Biochemist: How does a binder grip a surface where a small hydrophobic patch lies among many acidic side chains? That is the problem at this site on a bacterial DUF2321 domain-containing protein.

The target sequence, possibly just one domain of the protein, is: MSSFDIAQICLNGHVINDTYVKYPETNQKYCDKCGEKTIISCQNCHTDIRGYQYFENVISMSMVEPPSFCHECGKPYPWTEEKMAAAMELADLLDELTEQEKDDLKKSLDELVKDGPRTVVAATKFKRILSKTGPEIATGFKDILVDVVSETVKKSIWG

The starting design, an 87-residue minibinder, is: GIDETALEILRQMVRMSMPYEVKRKILGLLMILETMVKKGNLKYALKALKKGKKVAEDYLREYGTEEALELFQYMFDLIINEVEKMQ

Predicted structure:
Amino acid sequence: MSSFDIAQICLNGHVINDTYVKYPETNQKYCDKCGEKTIISCQNCHTDIRGYQYFENVISMSMVEPPSFCHECGKPYPWTEEKMAAAMELADLLDELTEQEKDDLKKSLDELVKDGPRTVVAATKFKRILSKTGPEIATGFKDILVDVVSETVKKSIWG
Amino acid sequence: GIDETALEILRQMVRMSMPYEVKRKILGLLMILETMVKKGNLKYALKALKKGKKVAEDYLREYGTEEALELFQYMFDLIINEVEKMQ
């Protein structure tokens, strides 16, 4: 059996403490990296954010990565929403794309972040559209999405 | 590059002054600015920054004070000038 502690994460996605309950010494109202307030629960359904996972006889020294979506209600966390919105704004700025291509790129973003069954089709479409933009824009999308899409998605789109 | 202190001040002004939908749009455009500056694509860096300025101006002209509008314009223009000098 395993159990989870609670993660305290700022609205920009910086993990403050992934052992909020067991080791509260480092809990903070505000992030010391960026100044944003911290949360410990989904802002939609109030389920605790999963932190450090305890297993018998196993100790991890790594801080957890911030999750992209609430495991209970499926709503994206604020830091995921921010990165998705930035990627959608970048798509809208691109002079090289038609309005249909901008729409197609934005529609695929939700599927890519969720990494679900349509991810392969979404990744193929995203890559095809990015081929029209040149390397700075293509890698710009990668940098925006680096923490909210899987390694498989990143490999599929950017090699 | 860009004065990171000035950019962070602008972000905080946006967070404190803007409703959710306006704030998210401007903060996203500022993320694009940072990304494009790192990639050396100053065309899209400037485009993102100028769009962010326009979004802020449109909101503040309708719902803000003249003092807030002028302060936001000053801060955006400070950063715009820095990016333009990089060209």
């Amino acid at each position: 059996m395993s159990s989870f502690d609670i993660a305290q994460i700022c609205l920009n996605g910086h993990v403050i403490n992934d052992t909020y309950v067991k080791y509260p010494e480092t809990n903070q109202k505000y992030c010391d990296k960026c100044g944003e307030k911290t949360i410990i629960s989904c802002q939609n359904c109030h389920t605790d954010i999963r932190g450090y996972q305890y297993f018998e006889n196993v100790i991890s020294m790594s801080m957890v990565e911030p999750p992209s979506f609430c495991h209970e209600c499926g709503k994206p966390y604020p830091w995921t929403e921010e990165k998705m919105a930035a990627a959608m704004e970048l798509a809208d700025l691109l002079d090289e794309l038609t309005e249909q291509e901008k729409d197609d790129l934005k529609k695929s973003l939700d599927e890519l972040v969720k990494d679900g069954p349509r991810t392969v089709v979404a990744a193929t479409k995203f890559k095809r559209i990015l081929s029209k933009t040149g390397p700075e824009i293509a890698t710009g999308f990668k940098d925006i999405l680096v923490d909210v899409v899987s390694e498989t998605v990143k490999k599929s789109i950017w090699g | 590059g860009i004065d990171e202190t000035a950019l962070e001040i602008l972000r905080q002004m946006v967070r404190m002054s803007m409703p959710y939908e306006v704030k998210r749009k401007i903060l996203g455009l500022l993320m694009i600015l940072e990304t494009m500056v790192k990639k050396g694509n100053l065309k899209y860096a400037l485009k993102a920054l100028k769009k962010g300025k326009k979004v802020a101006e449109d909101y503040l002209r309708e719902y803000g004070t003249e003092e807030a509008l002028e302060l936001f314009q000053y801060m955006f223009d400070l950063i715009i000038n820095e990016v333009e000098k990089m060209q």

Structural biologist: The structures and outcomes here are all model predictions, and experiments might show something different. The binder's second helix lies across target residues A86, L90, L93, I137 and I144. Its third helix meets the target around L93 to E96, and its first reaches the target loop carrying C34 and E36.

Biochemist: What does A6E do in the binder's first helix?

Structural biologist: It is predicted to be harmless, with no real gain. Neither alanine nor glutamate keeps a contact with the target here, which probably explains why the added charge matters little. The mutation is not kept.

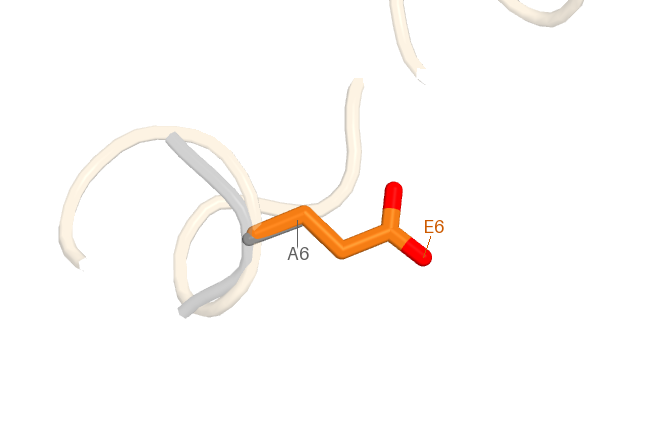
The binder's A6E mutation, with the old side chain in gray and the new in orange; target residues, blue in close-ups, are too distant to appear here. In every panel, a dashed line is a polar contact in that particular model; some don't hold up in repeat predictions, and the text doesn't count them.

Biochemist: And I32Y, in the second helix?

Structural biologist: That variant is far less likely to bind, by the model. I32 rests against the target's E89, L90 and L93, and with tyrosine the binder cannot be placed reliably. The ring may be too bulky for that space.

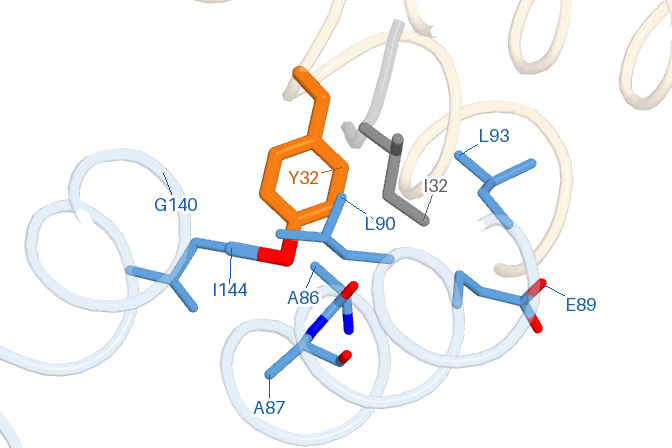
I32Y with target residues including A86, E89, L90 and L93.

Biochemist: How does K43M fare in the third helix?

Structural biologist: It is predicted to be harmful. K43 forms a salt bridge with the target's D95, whereas uncharged methionine finds no lasting partner. The binder's Y44 also stops packing against E96, although its M36 gains contact with L90. Losing the charge pair plausibly loosens the hold on this acidic loop.

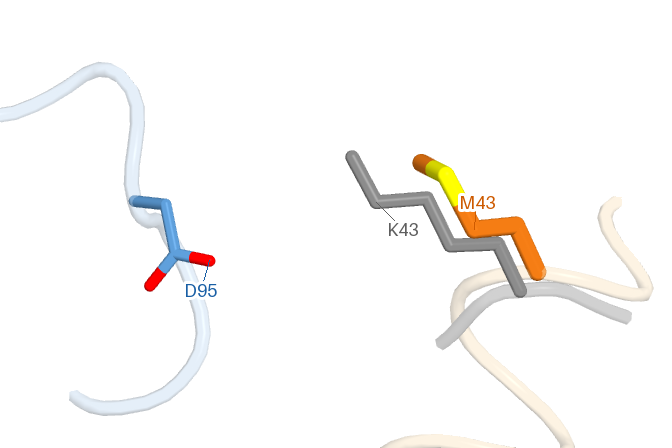
K43M beside the target's D95.

Biochemist: What about I32V+Y44L+A48F, spanning the second and third helices?

Structural biologist: The combination is predicted to be very harmful, and it yields no dependable complex. In the starting design, I32 sits on the hydrophobic patch and A48 just grazes the target's L93. Y44 lies against L93, L94, E96 and I137, and hydrogen-bonds to E96 and the D95 backbone. With all three changed together, no single mutation can be blamed.

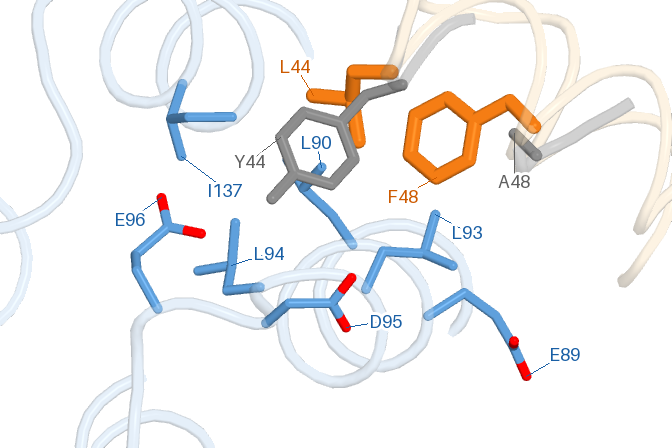
Y44L and A48F with target residues including L90, L93, D95, E96 and I137.

Biochemist: What happens with A48I alone?

Structural biologist: By the model, binding becomes much less likely. Alanine only brushes the target's L93, which might suggest a gap to fill, yet the isoleucine variant has no trustworthy bound arrangement. A larger, branched side chain may crowd the interface or the binder's own helices.

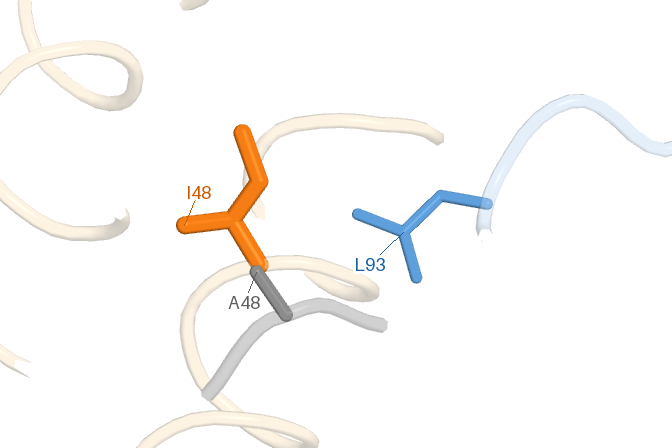
A48I near the target's L93.

Biochemist: And Y44H, in the same helix?

Structural biologist: This one is predicted to be harmful. Histidine still touches the target's L93 and I137, but gives up tyrosine's packing with L94 and E96 and its hydrogen bonds to the loop. The salt bridge from the binder's K43 to D95 also disappears. The smaller ring seems unable to span both the hydrophobic patch and the polar loop.

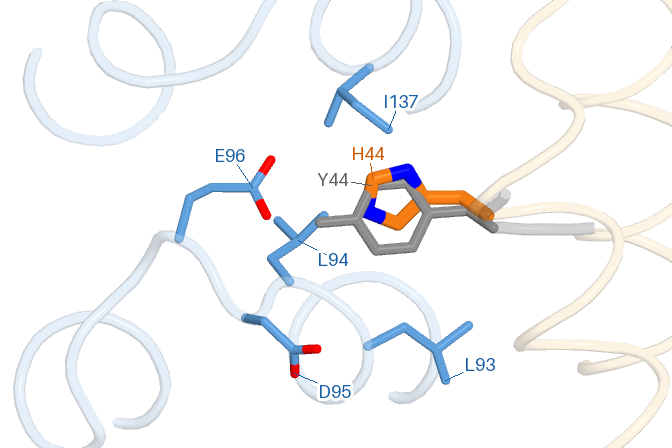
Y44H with the target's L93, L94, D95, E96 and I137.

Biochemist: How does A48L compare with the starting design?

Structural biologist: It is far less likely to bind, by the model. Alanine's faint contact with the target's L93 again gives way to an uncertain placement. Leucine suits helices well, so size is a likelier problem at position 48 than isoleucine's particular branching.

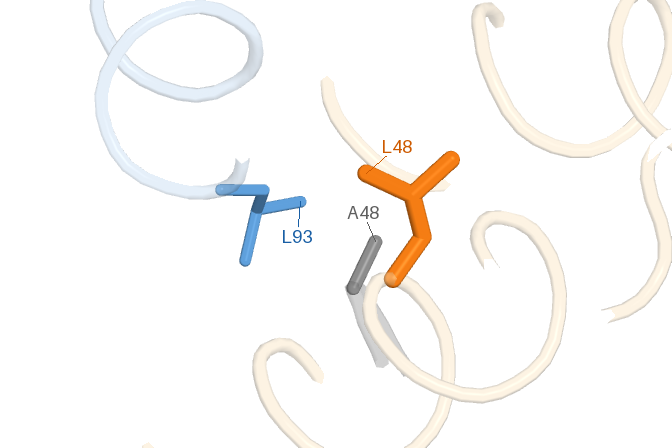
A48L next to the target's L93.

Biochemist: Back in the second helix, what does I32E do?

Structural biologist: It is predicted to be strongly harmful. No reliable complex emerges, so the new contacts are unknown. Glutamate would put a negative charge where isoleucine meets the target's L90 and L93, and beside E89. Burying that charge next to another acid is probably costly.

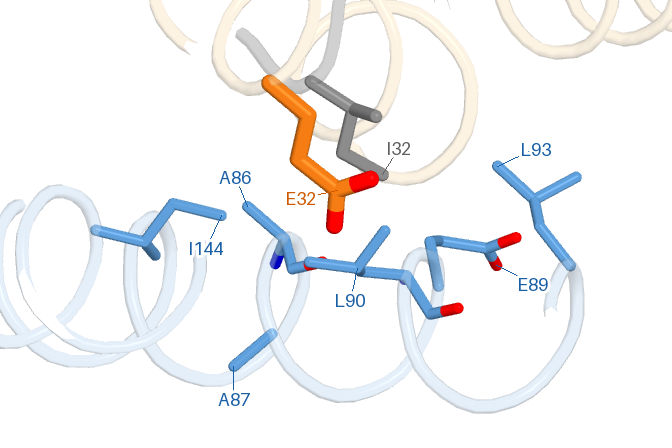
I32E, laid onto the earlier design's pose, with target residues including E89, L90 and L93.

Biochemist: And I32V by itself?

Structural biologist: The model makes this variant more likely to bind, and it becomes the best design so far. Valine nestles against the target's A86 and L90, where isoleucine meets E89, L90 and L93. Along the same binder helix, T35 gains contact with I144, M36 with L90, and K39 with G140. Shedding one carbon while staying nonpolar may let the helix settle more snugly. This also suggests that the trouble with I32V+Y44L+A48F involves its other mutations.

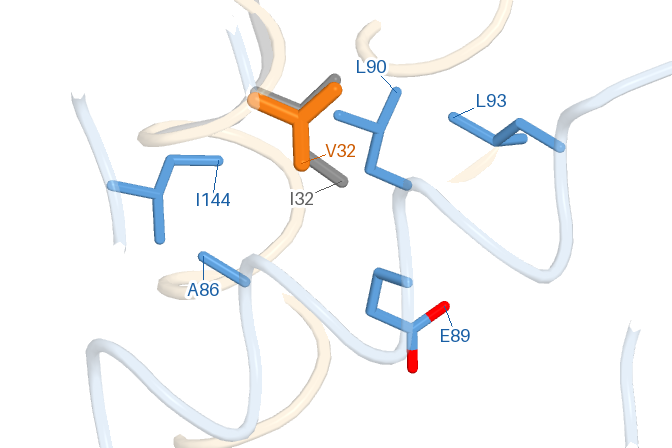
I32V among the target's A86, E89, L90, L93 and I144.

Biochemist: With V32 carried forward, what does Q12R do in the first helix?

Structural biologist: Binding is about as likely as before, by the model. In this design Q12 only skims the target's C34, and arginine only skims G35. Trading one marginal contact for another apparently changes little, so Q12 stays.

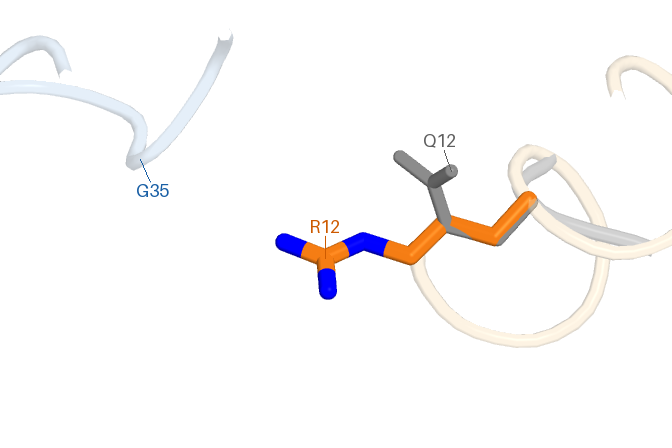
Q12R near the target's G35, with the old binder laid onto the new pose.

Biochemist: What of R24K, in the second helix?

Structural biologist: It is predicted to be neutral and is not adopted. Both side chains are long and positive, and both lean on the target's A85, so that contact seems not to need arginine's guanidinium group.

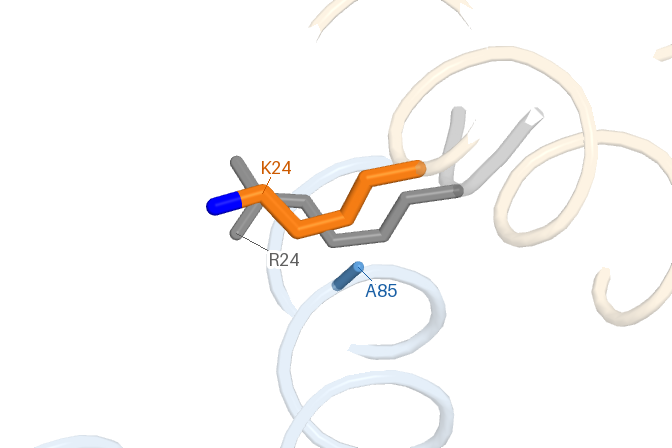
R24K beside the target's A85.

Biochemist: And K39T, at the far end of that helix?

Structural biologist: It is harmless in the prediction, but no advance. Threonine keeps lysine's packing against the target's E136 and T139, while losing the G140 contact and the salt bridge to D143. That bridge may contribute little, as is common when water competes for the charges.

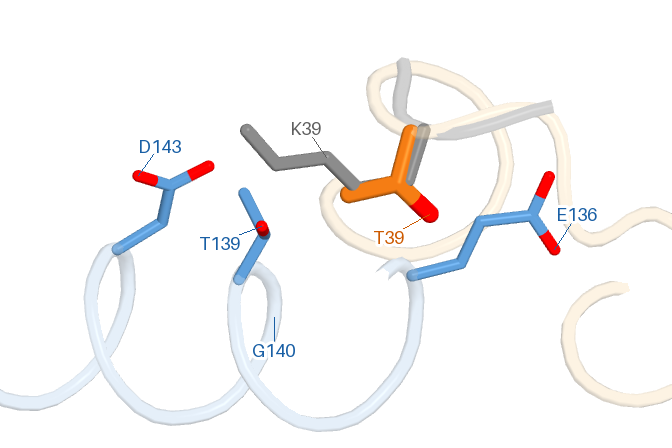
K39T with the target's E136, T139, G140 and D143.

Biochemist: What does K39H give at the same position?

Structural biologist: The modelled chance of binding hardly moves. Histidine also lies against the target's E136 and T139, and hydrogen-bonds to D143 in place of the salt bridge. Elsewhere, the binder's T35 loses contact with I144 and its N41 loses a hydrogen bond to E136. Position 39 appears tolerant of different polar side chains, and lysine remains.

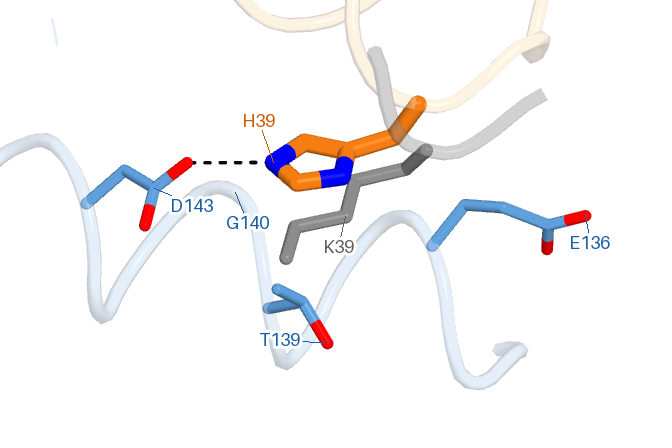
K39H alongside the target's E136, T139, G140 and D143.

Biochemist: How about G28Y+T35F+M36I, all in the second helix?

Structural biologist: Together they make binding far less likely, by the model. Beforehand, G28 lightly touches the target's A85 and A86, T35 meets G140 and I144, and M36 meets L90 and I137. Afterwards the binder has no convincing position. The new aromatic rings could hold the helix away from the target, but their effects cannot be separated from each other or from M36I.

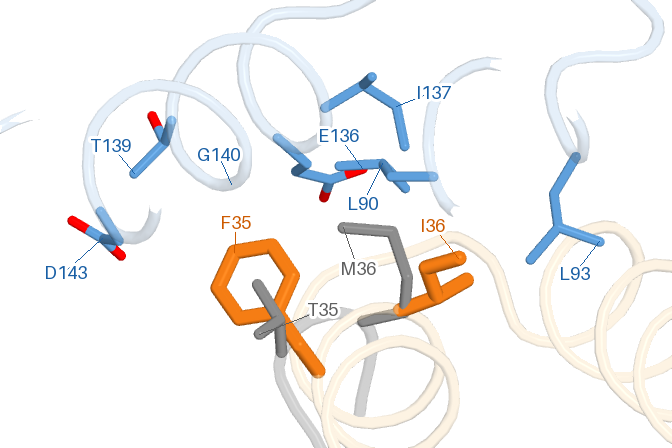
T35F and M36I with target residues including L90, I137, G140 and D143.

Biochemist: And K25R, also in that helix?

Structural biologist: It is predicted to be harmless, and the best design so far stands. Lysine both packs against the target's E89 and forms a salt bridge with it, while arginine keeps just the bridge. The binder's R15 gains a hydrogen bond to N12 and its K51 gains contact with L93, without a clear net benefit.

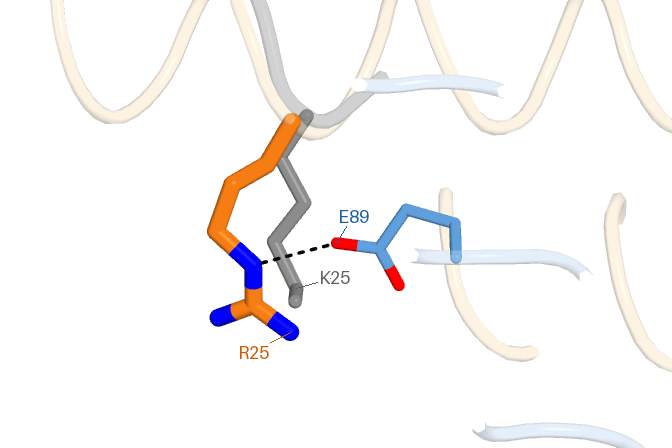
K25R beside the target's E89.

Biochemist: What comes of E8N+Q12R+R24K, across the first two helices?

Structural biologist: This set is predicted to be helpful and gives a new best design so far. N8, like the glutamate it replaces, only grazes the target's C34. R12 hydrogen-bonds to the G35 backbone, where glutamine merely brushes C34, and position 24 shifts its packing from A85 to E81. The binder's unchanged R15 gains packing with L11, a hydrogen bond to N12 and a salt bridge to E82.

Q12R and R24K are each neutral alone, so the gain may come from E8N or from the combination. Removing an acid and adding a base should suit an acidic target, but no variant isolates E8N.

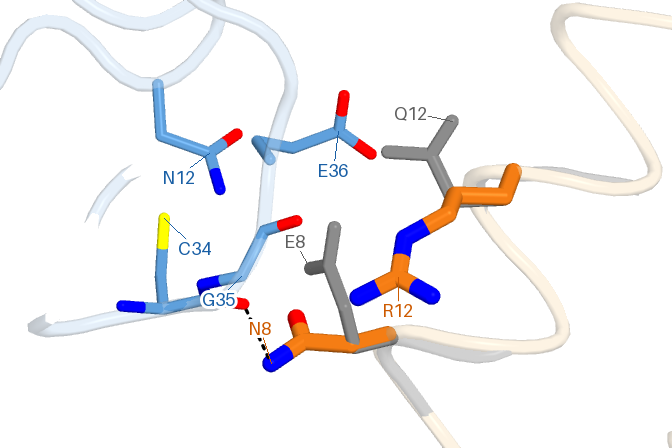
Q12R and E8N with the target's N12, C34, G35 and E36, the old binder laid onto the new pose.

Biochemist: Keeping those three and V32, what does M31I do in the second helix?

Structural biologist: The variant is more likely to bind, by the model, and takes over as the best design so far. Isoleucine touches the target's E82, K83 and A86, just as methionine does in this background, and the binder's N8 now rests against C34. The contacts at position 31 don't explain the gain. Possibly a less flexible side chain loses less freedom on binding.

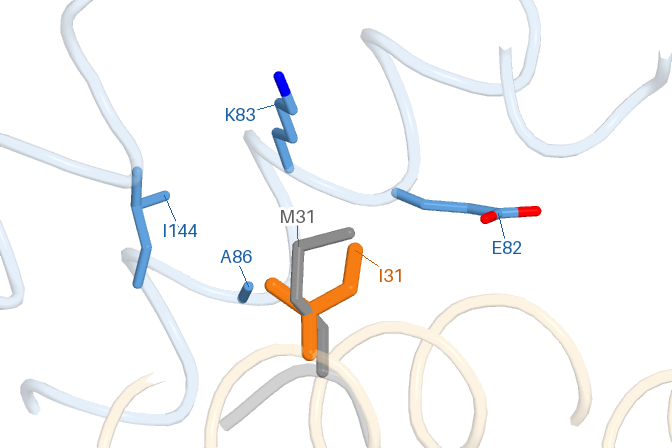
M31I with the target's E82, K83, A86 and I144.

Biochemist: And K25R on this background?

Structural biologist: Once again it is predicted to be neutral. Arginine preserves the salt bridge to the target's E89 without lysine's packing there, so either positive residue seems to serve. K25 is retained.

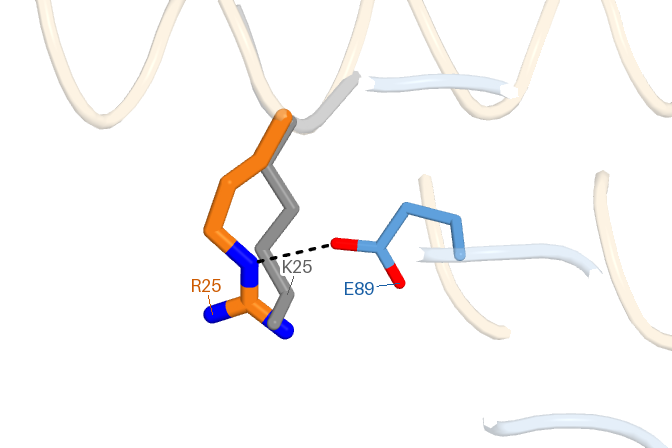
K25R with the target's E89.

Biochemist: Which design is best overall?

Structural biologist: The one carrying E8N+Q12R+R24K+M31I+I32V. By the model it is far more likely to bind than the starting design, and its interface is predicted with confidence.

Its sequence is: GIDETALNILRRMVRMSMPYEVKKKILGLLIVLETMVKKGNLKYALKALKKGKKVAEDYLREYGTEEALELFQYMFDLIINEVEKMQ

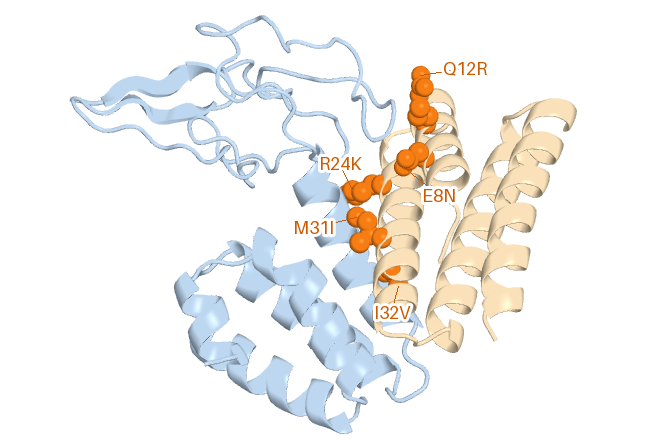
The whole final complex, with the target in pale blue, the binder in pale orange and the side chains that differ from the start as orange spheres.

Biochemist: So what does this target want from a binder?

Structural biologist: The predictions favor compact nonpolar side chains at the center, with the binder's I31 and V32 over the target's A86 and L90, and T35 and M36 nearby against G140, I144 and I137. They favor tyrosine at binder position 44, where it combines hydrophobic packing with hydrogen bonds to the target's acidic loop.

Around that center, the favored design sets positive residues against the target's acids: R15 with E36 and E82, K25 and K51 with E89, K43 and K47 with D95, and K38 and K39 with D143. These pairs seem unequal, since replacing K43 with methionine carries a predicted cost, while position 39 accepts threonine or histidine. Positions 24 and 25 take lysine or arginine, and N8, R12 and K24 are supported as a set.

The predictions argue against an acid or a bulky ring at position 32, against enlarging A48 and against shortening Y44 to histidine. They also disfavor G28Y+T35F+M36I as a group. Here, a small residue that makes little contact does not necessarily mark room for a larger one.